# Tuning a minibinder against RadC

The target is the DNA repair protein RadC from *Desulfacinum hydrothermale*.

Target sequence, possibly one domain of the protein: MNYFSESQLKVLEEAMTILEEAAQYGSNALLLNNPATASSYFMMRLAHREQEVFAVAFLDAKNRLIECRDMFFGTVDSSRIYIREVIRTALLLNARSIIAAHNHPSGDPEPSEQDMKITEDLKKACLLLDIRLLDHIVVGCNRVVSLTKEGLLYGAVA

Starting minibinder: SFIEFIKKVVEKIKEVIKNTEKFSYLYILAKKLLKMKTEEEIYNYILIIVISLREVLEEYKRERS

A model of the two together, with the target as the first chain:
């Protein structure tokens, strides 16, 4: 499939050159320090995926991305999400915080009850080890839900 | 200014990809950058846009060969 005319492709290639150069003069570390930036990052990573992927971004003390890893595949539930592996990986990377994310291939980013249960369990496990779960991002087709932005992770009701 | 220059470049990306369903995520990212106000936010988003645009161009080249 030819998505672009030759002139459009040239525009994209020129834009790429300019932006690569600009990125070299700025910070080389991706900073995921707010829900909007994290949501954009995971939209890029997950929105096109045809199956459910549970990914975790591992961050240093300044919320710079150390590594993002696609950790589990298939429907999110307690039988497919191994919190011990998320925690083990965080400790091995010396991560101080993490952001969890997954997509809904249906396109609807509304969190399920299972999403909320896994999130709470992960939050508790992280807290015990002085690792902060900053957010859980649910990615739909052209929309995302940040549990932190919605007040569902650290909301007013304890 | 730096912000205005980068936004003009990103606007061109947005216009090229606005009708490509497969790369709609890049369109959304471009729109978000255009609303940003600080250099720190924009520098961080430049990296996200670069990664995404590289993937678009690599996929386009693969499909042409």
């Amino acid at each position: 499939m030819n998505y672009f005319s030759e002139s459009q492709l040239k525009v994209l290639e020129e834009a790429m050159t300019i932006l690569e150069e600009a990125a070299q003069y700025g910070s080389n570390a991706l900073l995921l320090n707010n829900p909007a930036t994290a949501s954009s990052y995971f939209m890029m990573r997950l929105a096109h995926r045809e199956q459910e992927v549970f990914a975790v971004a591992f961050l240093d003390a300044k919320n710079r991305l150390i590594e993002c890893r696609d950790m589990f595949f298939g429907t999110v539930d307690s039988s497919r999400i191994y919190i011990r592996e998320v925690i083990r990986t965080a400790l091995l990377l010396n991560a101080r915080s993490i952001i969890a994310a997954h997509n809904h291939p249906s396109g609807d980013p509304e969190p399920s009850e299972q999403d909320m249960k896994i999130t709470e369990d992960l939050k508790k496990a992280c807290l015990l080890l002085d690792i902060r779960l900053l957010d859980h991002i649910v990615v739909g087709c052209n929309r995302v839900v940040s549990l932190t932005k919605e007040g569902l992770l650290y909301g007013a009701v304890a | 200014s730096f912000i205005e220059f980068i936004k003009k470049v990103v606007e061109k990306i947005k216009e090229v990809i606005k009708n490509t369903e497969k790369f709609s995520y890049l369109y959304i990212l471009a729109k978000k950058l255009l609303k940003m106000k600080t250099e720190e936010e924009i520098y961080n988003y430049i990296l996200i846009i670069v990664i995404s645009l590289r993937e678009v161009l690599e996929e386009y080249k693969r499909e042409r060969s």

All structures and outcomes here are computed rather than measured, with each effect judged by comparing the scores of predicted interfaces.

## 1. What do Tyr25→Asp and Leu29→Asn do to the binder?

The mutant ranks about level with the starting design, which remains the current lead. Both original side chains, in the binder's second helix, rest against target Met44, and the leucine also touches target Ser40. Their polar replacements make no steady contact, suggesting that this patch contributes little in the starting design.

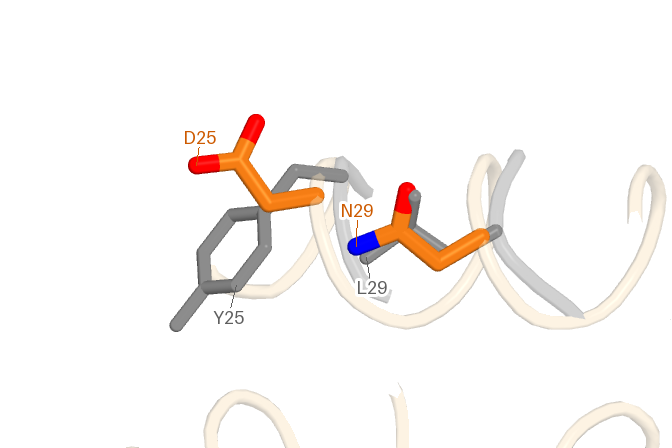
Tyr25→Asp and Leu29→Asn, with the old binder laid onto the new pose, old side chains gray and new ones orange; target residues, blue elsewhere, are too distant to be drawn. These views use one predicted model apiece and draw its polar contacts as dashes; only those that persist from model to model count as bonds in the text.

## 2. How do Ser24→Gly and Ile51→Glu fare?

The modelled interface improves greatly, and this mutant becomes the current lead. In the second helix, Gly24 gives up serine's hydrogen bond to target Asn142, but the backbone of binder Tyr25 forms one instead. In the third helix, Glu51 lies against target Met44, as isoleucine did. Glycine's flexibility may help its neighbor settle, though either substitution could account for the gain.

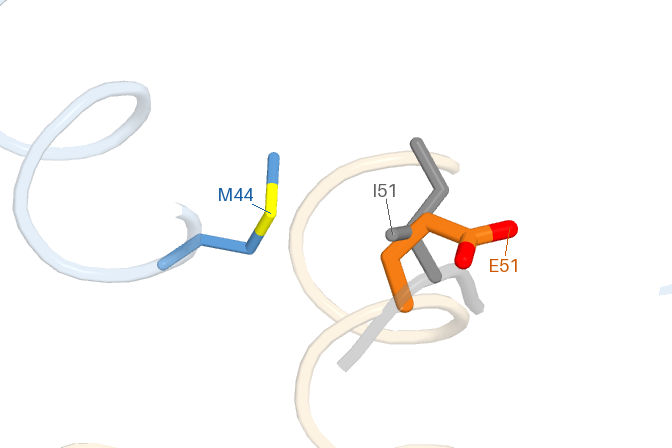
Ile51→Glu beside target Met44.

## 3. What happens with Ile13→Phe and Ile28→Leu?

This pair ranks far lower than the current lead. In the first helix, Ile13 sits against target Leu12 and Ala15, whereas the larger ring meets Ala15 and Leu19. In the second, Leu28 keeps target Asn142 but loses Met43. Both replacements are hydrophobic, so shape is the likelier problem.

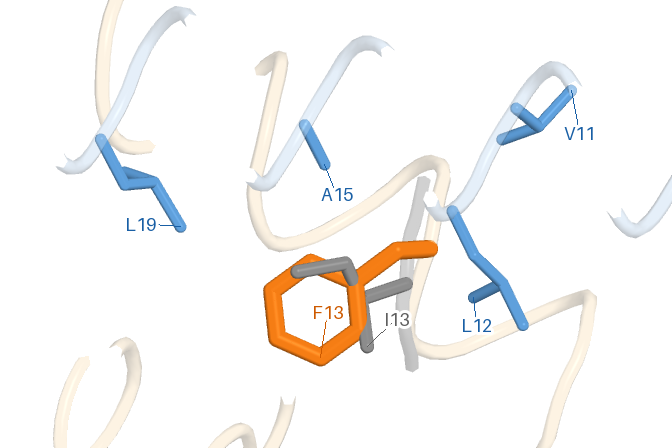
Ile13→Phe with target Val11, Leu12, Ala15 and Leu19.

## 4. Where do Lys22→Phe and Val50→Leu rank?

They rank far lower, and the model cannot place the binder with confidence. In the current lead, loop residue Lys22 leans on target Tyr3, while Val50 in the third helix nestles against target Leu19 and Glu20. Leucine might crowd that spot, but there is no reliable structure to show it.

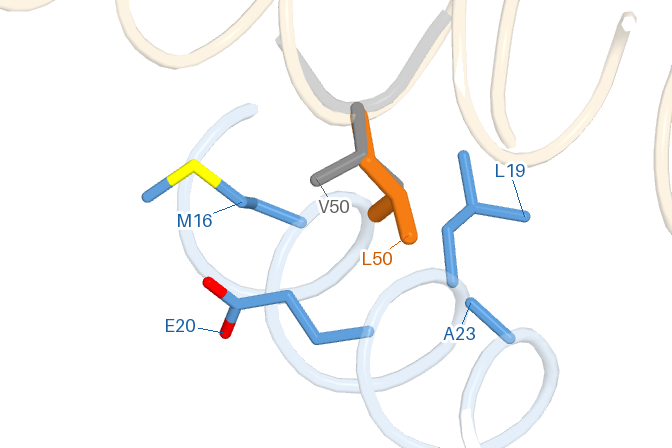
Val50→Leu laid onto the earlier pose, with target Met16, Leu19, Glu20 and Ala23.

## 5. What comes of Tyr25→Val and Ile48→Val?

Binding is predicted to weaken sharply. Val25 still touches target Met43 and picks up Met44, but loses Ala47, His48 and the backbone hydrogen bond to Asn142. In the third helix, Val48 trades target Ser40, Tyr41 and Met44 for Leu30. The smaller side chains probably fill this surface less well, although losing the tyrosine was tolerated in the first mutant.

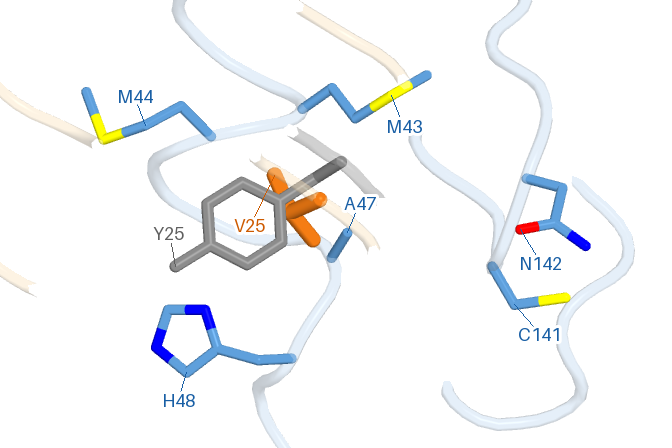
Tyr25→Val near target Met43, Met44, Ala47, His48 and Asn142.

## 6. How does the interface respond to Glu51→Asp and Glu63→Leu?

It deteriorates markedly in the model. Asp51 keeps both the negative charge and the contact with target Met44. Near the end of the binder's third helix, Leu63 touches target Tyr3 but cannot reproduce glutamate's hydrogen bond to it. That loss is a plausible cause, though the shorter aspartate may also matter.

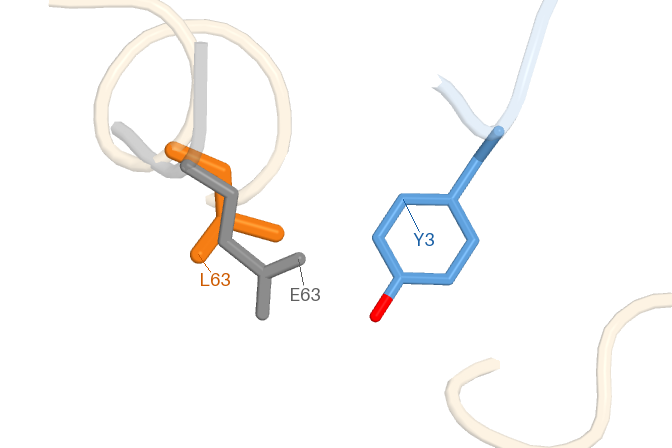
Glu63→Leu next to target Tyr3.

## 7. What about Phe23→Ile and Lys32→Ile?

The mutant is far inferior by the score. Phe23, in a binder loop, lies against the aromatic target residues Tyr3 and Phe4, while isoleucine only grazes Phe4. In the second helix, Lys32 donates a hydrogen bond to target Ser40, which an isoleucine side chain cannot do. Either loss could explain the drop.

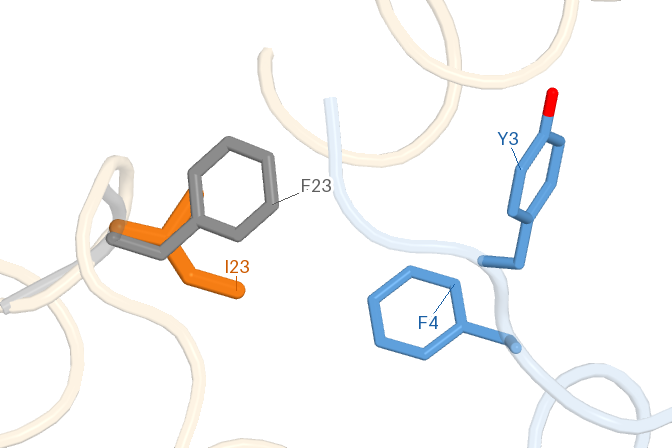
Phe23→Ile with target Tyr3 and Phe4.

## 8. What is the effect of Leu29→Arg and Leu57→Met?

The design ranks much lower. Binder Leu29 covers target Ser40, Met43 and Met44, but arginine finds no steady partner on this largely nonpolar patch. In the third helix, Met57 retains target Leu12. Binder Phe5 and Lys12 meet quite different target residues, hinting that the overall arrangement shifts.

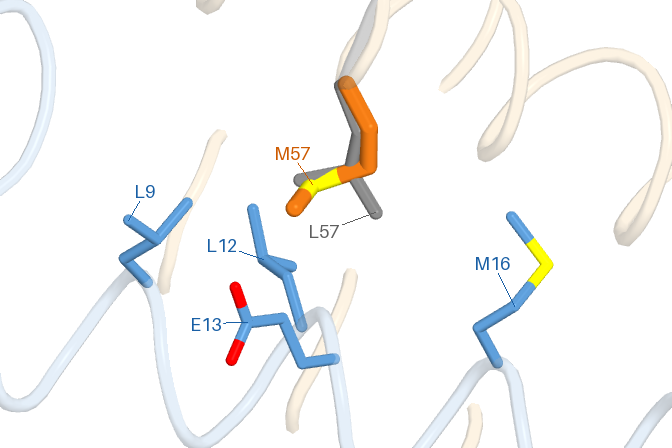
Leu57→Met, with the old binder laid onto the new pose, near target Leu9, Leu12, Glu13 and Met16.

## 9. How do Ser52→Ala and Arg64→Asn compare?

They rank higher, and both third-helix substitutions join the current lead. Serine only brushes target Met44, whereas alanine packs against it, a natural pairing of methyl group and methionine. Asn64 loses arginine's hydrogen bond to target Asn2 and hardly reaches the target. The contacts point toward alanine as the source of the gain, but it is not tested alone.

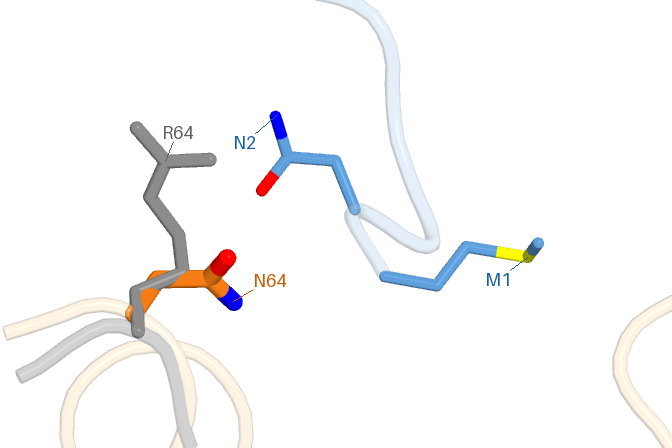
Arg64→Asn near target Met1 and Asn2.

## 10. What follows from Tyr45→Phe and Glu55→Gln?

Binding is predicted to strengthen, so this third-helix pair is carried forward in the current lead. Phe45 stays against target Ser40 without tyrosine's hydrogen bond. Position 55 leaves target His48 to rest on Met44 and hydrogen-bond to its backbone, a role that suits glutamine's amide. Binder Phe2 and Ile6 also gain contact with target Ala22, so the benefit may be spread out.

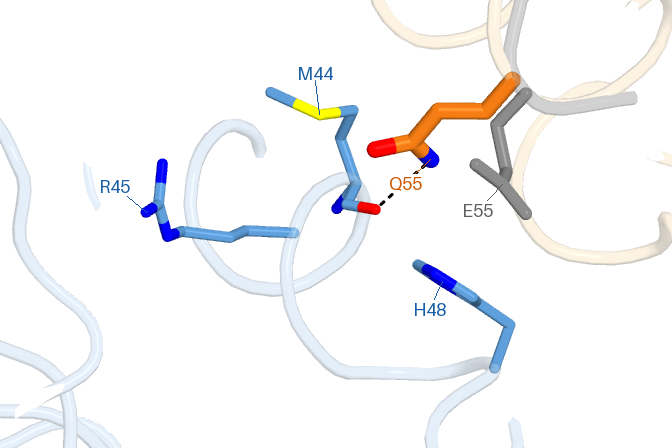
Glu55→Gln with target Met44, Arg45 and His48.

## 11. What do Leu29→Ile and Val56→Leu change?

The result is far inferior by the score, with no dependable model of the complex. In the current lead, Leu29 touches target Ser40 and Met44, and Val56 in the third helix meets target Phe4. These contacts do not explain why such conservative substitutions cost so much.

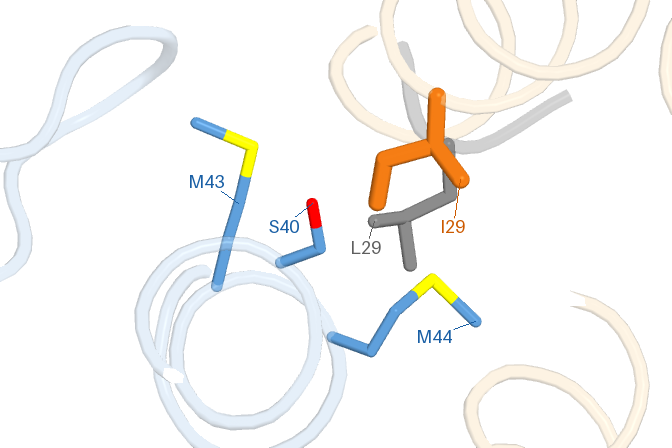
Leu29→Ile beside target Ser40, Met43 and Met44.

## 12. How do Ile17→Tyr and Leu47→Pro turn out?

This mutant ranks lower. In the first helix, Tyr17 keeps target Phe4 and adds Leu12, but Pro47 loses leucine's contact with target Leu30. Proline also lacks the backbone hydrogen needed for helical bonding, so it may disturb the binder's third helix.

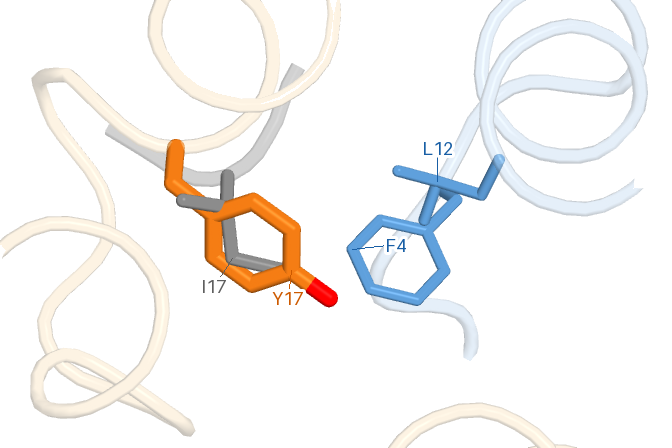
Ile17→Tyr with target Phe4 and Leu12.

## 13. What results from Lys22→Trp and Asn44→Trp?

Predicted binding weakens greatly, and the binder's position becomes uncertain. In the current lead, Lys22 hydrogen-bonds to target Tyr3, and Asn44 in the third helix does the same to the backbone of target Leu31. Bulky tryptophans are unlikely to reproduce the geometry of those bonds.

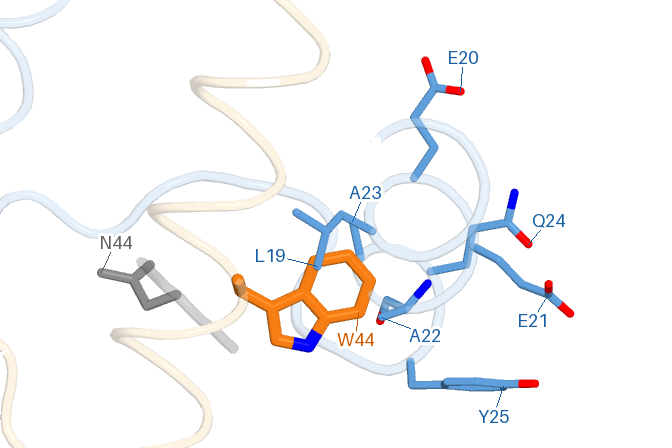
Asn44→Trp laid onto the earlier pose, with target residues Leu19 through Tyr25.

## 14. Where do Ile13→Ala and Ile17→Met land?

They rank far below the current lead and yield no trustworthy binding arrangement. Binder Ile13 normally fits against target Leu12 and Ala15, and binder Ile17 against target Phe4. Alanine could leave a gap in this hydrophobic seam, while flexible methionine may hold its place less firmly.

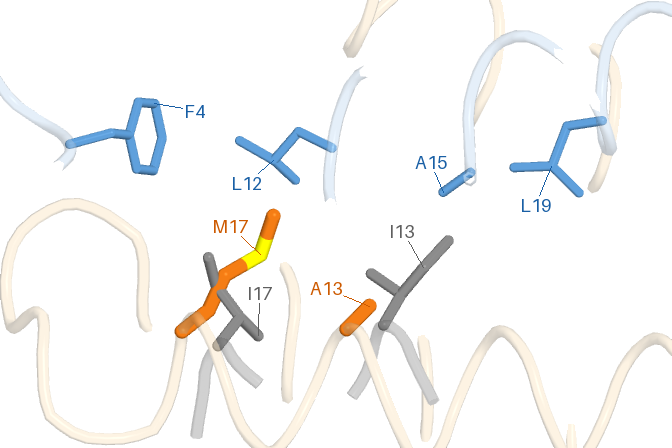
Ile13→Ala and Ile17→Met with target Phe4, Leu12, Ala15 and Leu19.

## 15. What happens with Phe23→Leu and Tyr60→Pro?

The modelled interface deteriorates severely, leaving no convincing placement. Both original rings contact target Tyr3 and Phe4, and binder Tyr60 also reaches target Asn2 and Leu9. The substitutions probably dismantle this aromatic cluster, and proline may distort the third helix as well.

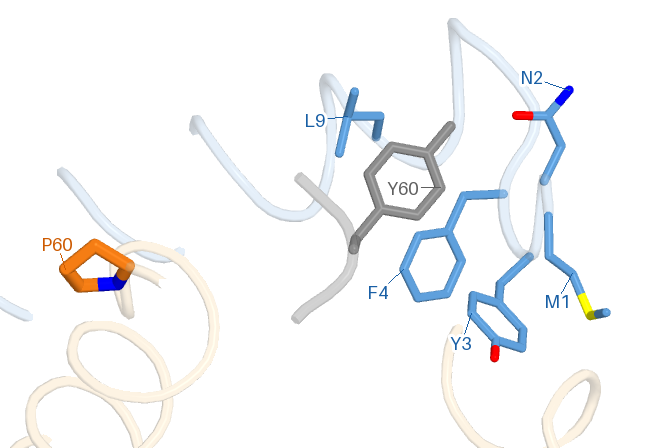
Tyr60→Pro laid onto the earlier pose, with target Met1, Asn2, Tyr3, Phe4 and Leu9.

## 16. How do Leu53→Met and Glu63→Ala fare?

By the score, they are much inferior. Midway along the third helix, Met53 keeps target Leu12 and Met16 but loses Ala15. Ala63 neither packs against target Tyr3 nor hydrogen-bonds to it. Both replacements of binder Glu63 lose that bond and rank far lower, which suggests it matters, though each comes with another substitution.

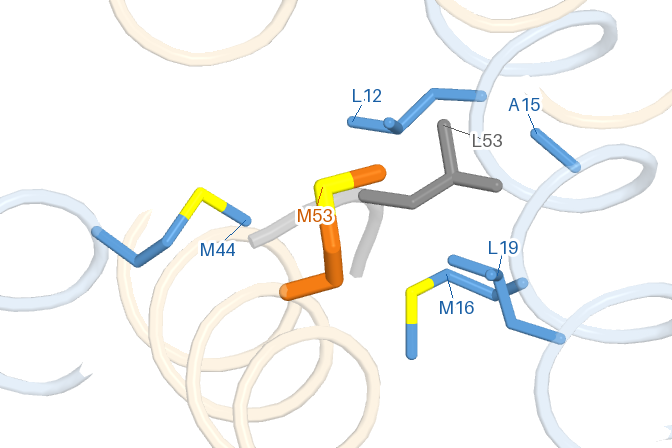
Leu53→Met among target Leu12, Ala15, Met16, Leu19 and Met44.

## 17. What do Ile17→Asp and Tyr25→Phe bring?

They are predicted to weaken binding substantially, and the model settles on no reliable complex. Aspartate puts a charge where isoleucine meets target Phe4, probably a poor match. Phenylalanine removes only the hydroxyl of binder Tyr25, which lies against target Met43, Met44 and His48. That looks milder, but the effects cannot be separated.

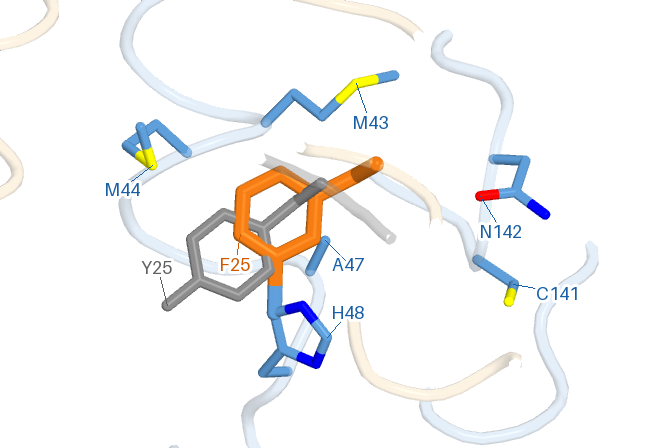
Tyr25→Phe near target Met43, Met44, Ala47, His48 and Asn142.

## 18. How does the design respond to Glu51→Val and Lys61→Arg?

It ranks lower. In the third helix, Arg61 forms a salt bridge with target Glu13, which lysine scarcely reaches, and Val51 still touches target Met44. Elsewhere, binder Ile6 loses target Ala22 and binder Val50 loses target Met16. Those losses, or the missing glutamate, may outweigh the new charge pair.

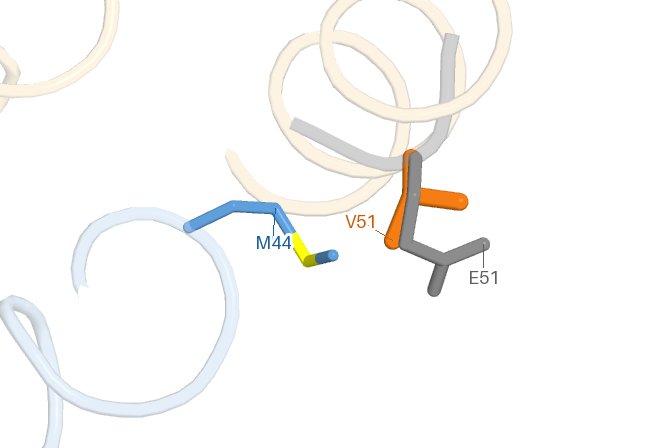
Glu51→Val beside target Met44.

## 19. What is the effect of Ile48→Leu and Tyr60→Trp?

The modelled interface deteriorates sharply, and the current lead stands. Leu48 retains target Ser40 and Tyr41 but loses Leu30 and Met44, while nearby binder Asn44 loses its hydrogen bond to target Leu31. Trp60 preserves most of tyrosine's contacts and hydrogen-bonds to target Asn2. This makes the altered branching at position 48 the more likely cause, without clearing tryptophan.

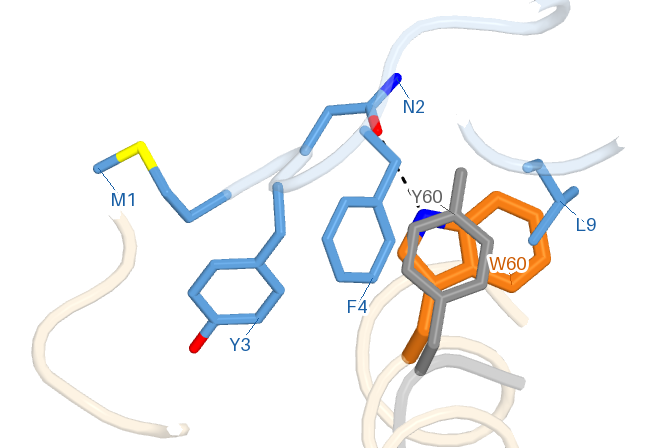
Tyr60→Trp with target Met1, Asn2, Tyr3, Phe4 and Leu9.

## What does this target want from a binder?

The best design is mutant 10, which ranks far higher than the start and has a confidently predicted interface. It carries Ser24→Gly, Tyr45→Phe, Ile51→Glu, Ser52→Ala, Glu55→Gln and Arg64→Asn.

Its sequence: SFIEFIKKVVEKIKEVIKNTEKFGYLYILAKKLLKMKTEEEIYNFILIIVEALRQVLEEYKRENS

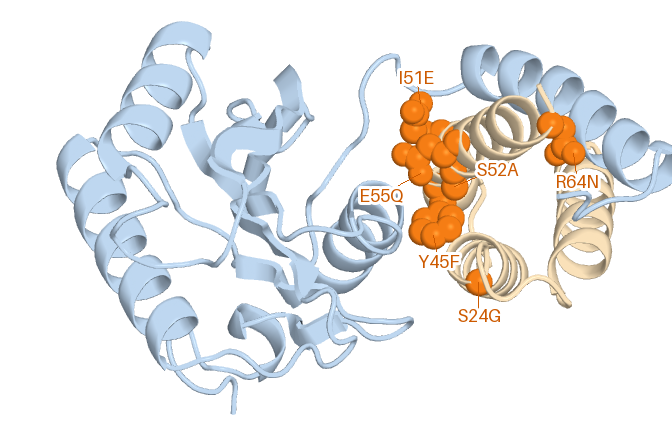
The whole complex, with the target pale blue, the binder pale orange and side chains that differ from the start as orange spheres.

The predictions favor a closely fitted hydrophobic face against the target helix bearing Leu12, Ala15, Met16 and Leu19. The binder supplies it with branched side chains, including Val9, Ile13, Val50, Leu53 and Leu57. Around target Tyr3 and Phe4, the preferred binder has aromatic Phe23 and Tyr60, nonpolar Ile17 and Val56, and hydrogen bonds from Lys22 and Glu63.

Around target Met44, the highest-ranked arrangement uses binder Ile48, Glu51, a small nonpolar Ala52 and a Gln55 that bonds to the target backbone. It also has glycine at binder position 24 and keeps polar Lys32 and Asn44, which bond to target Ser40 and Leu31 respectively.

Because every mutant pairs two substitutions, preferences at single positions remain inferences. With that caveat, the predictions argue against proline in the third helix, charges at nonpolar contacts such as binder position 17, and hydrophobic replacements for the hydrogen-bonding residues at 22, 32, 44 and 63. They also favor preserving the shapes along the hydrophobic face, since even pairs of similar nonpolar replacements can rank far lower.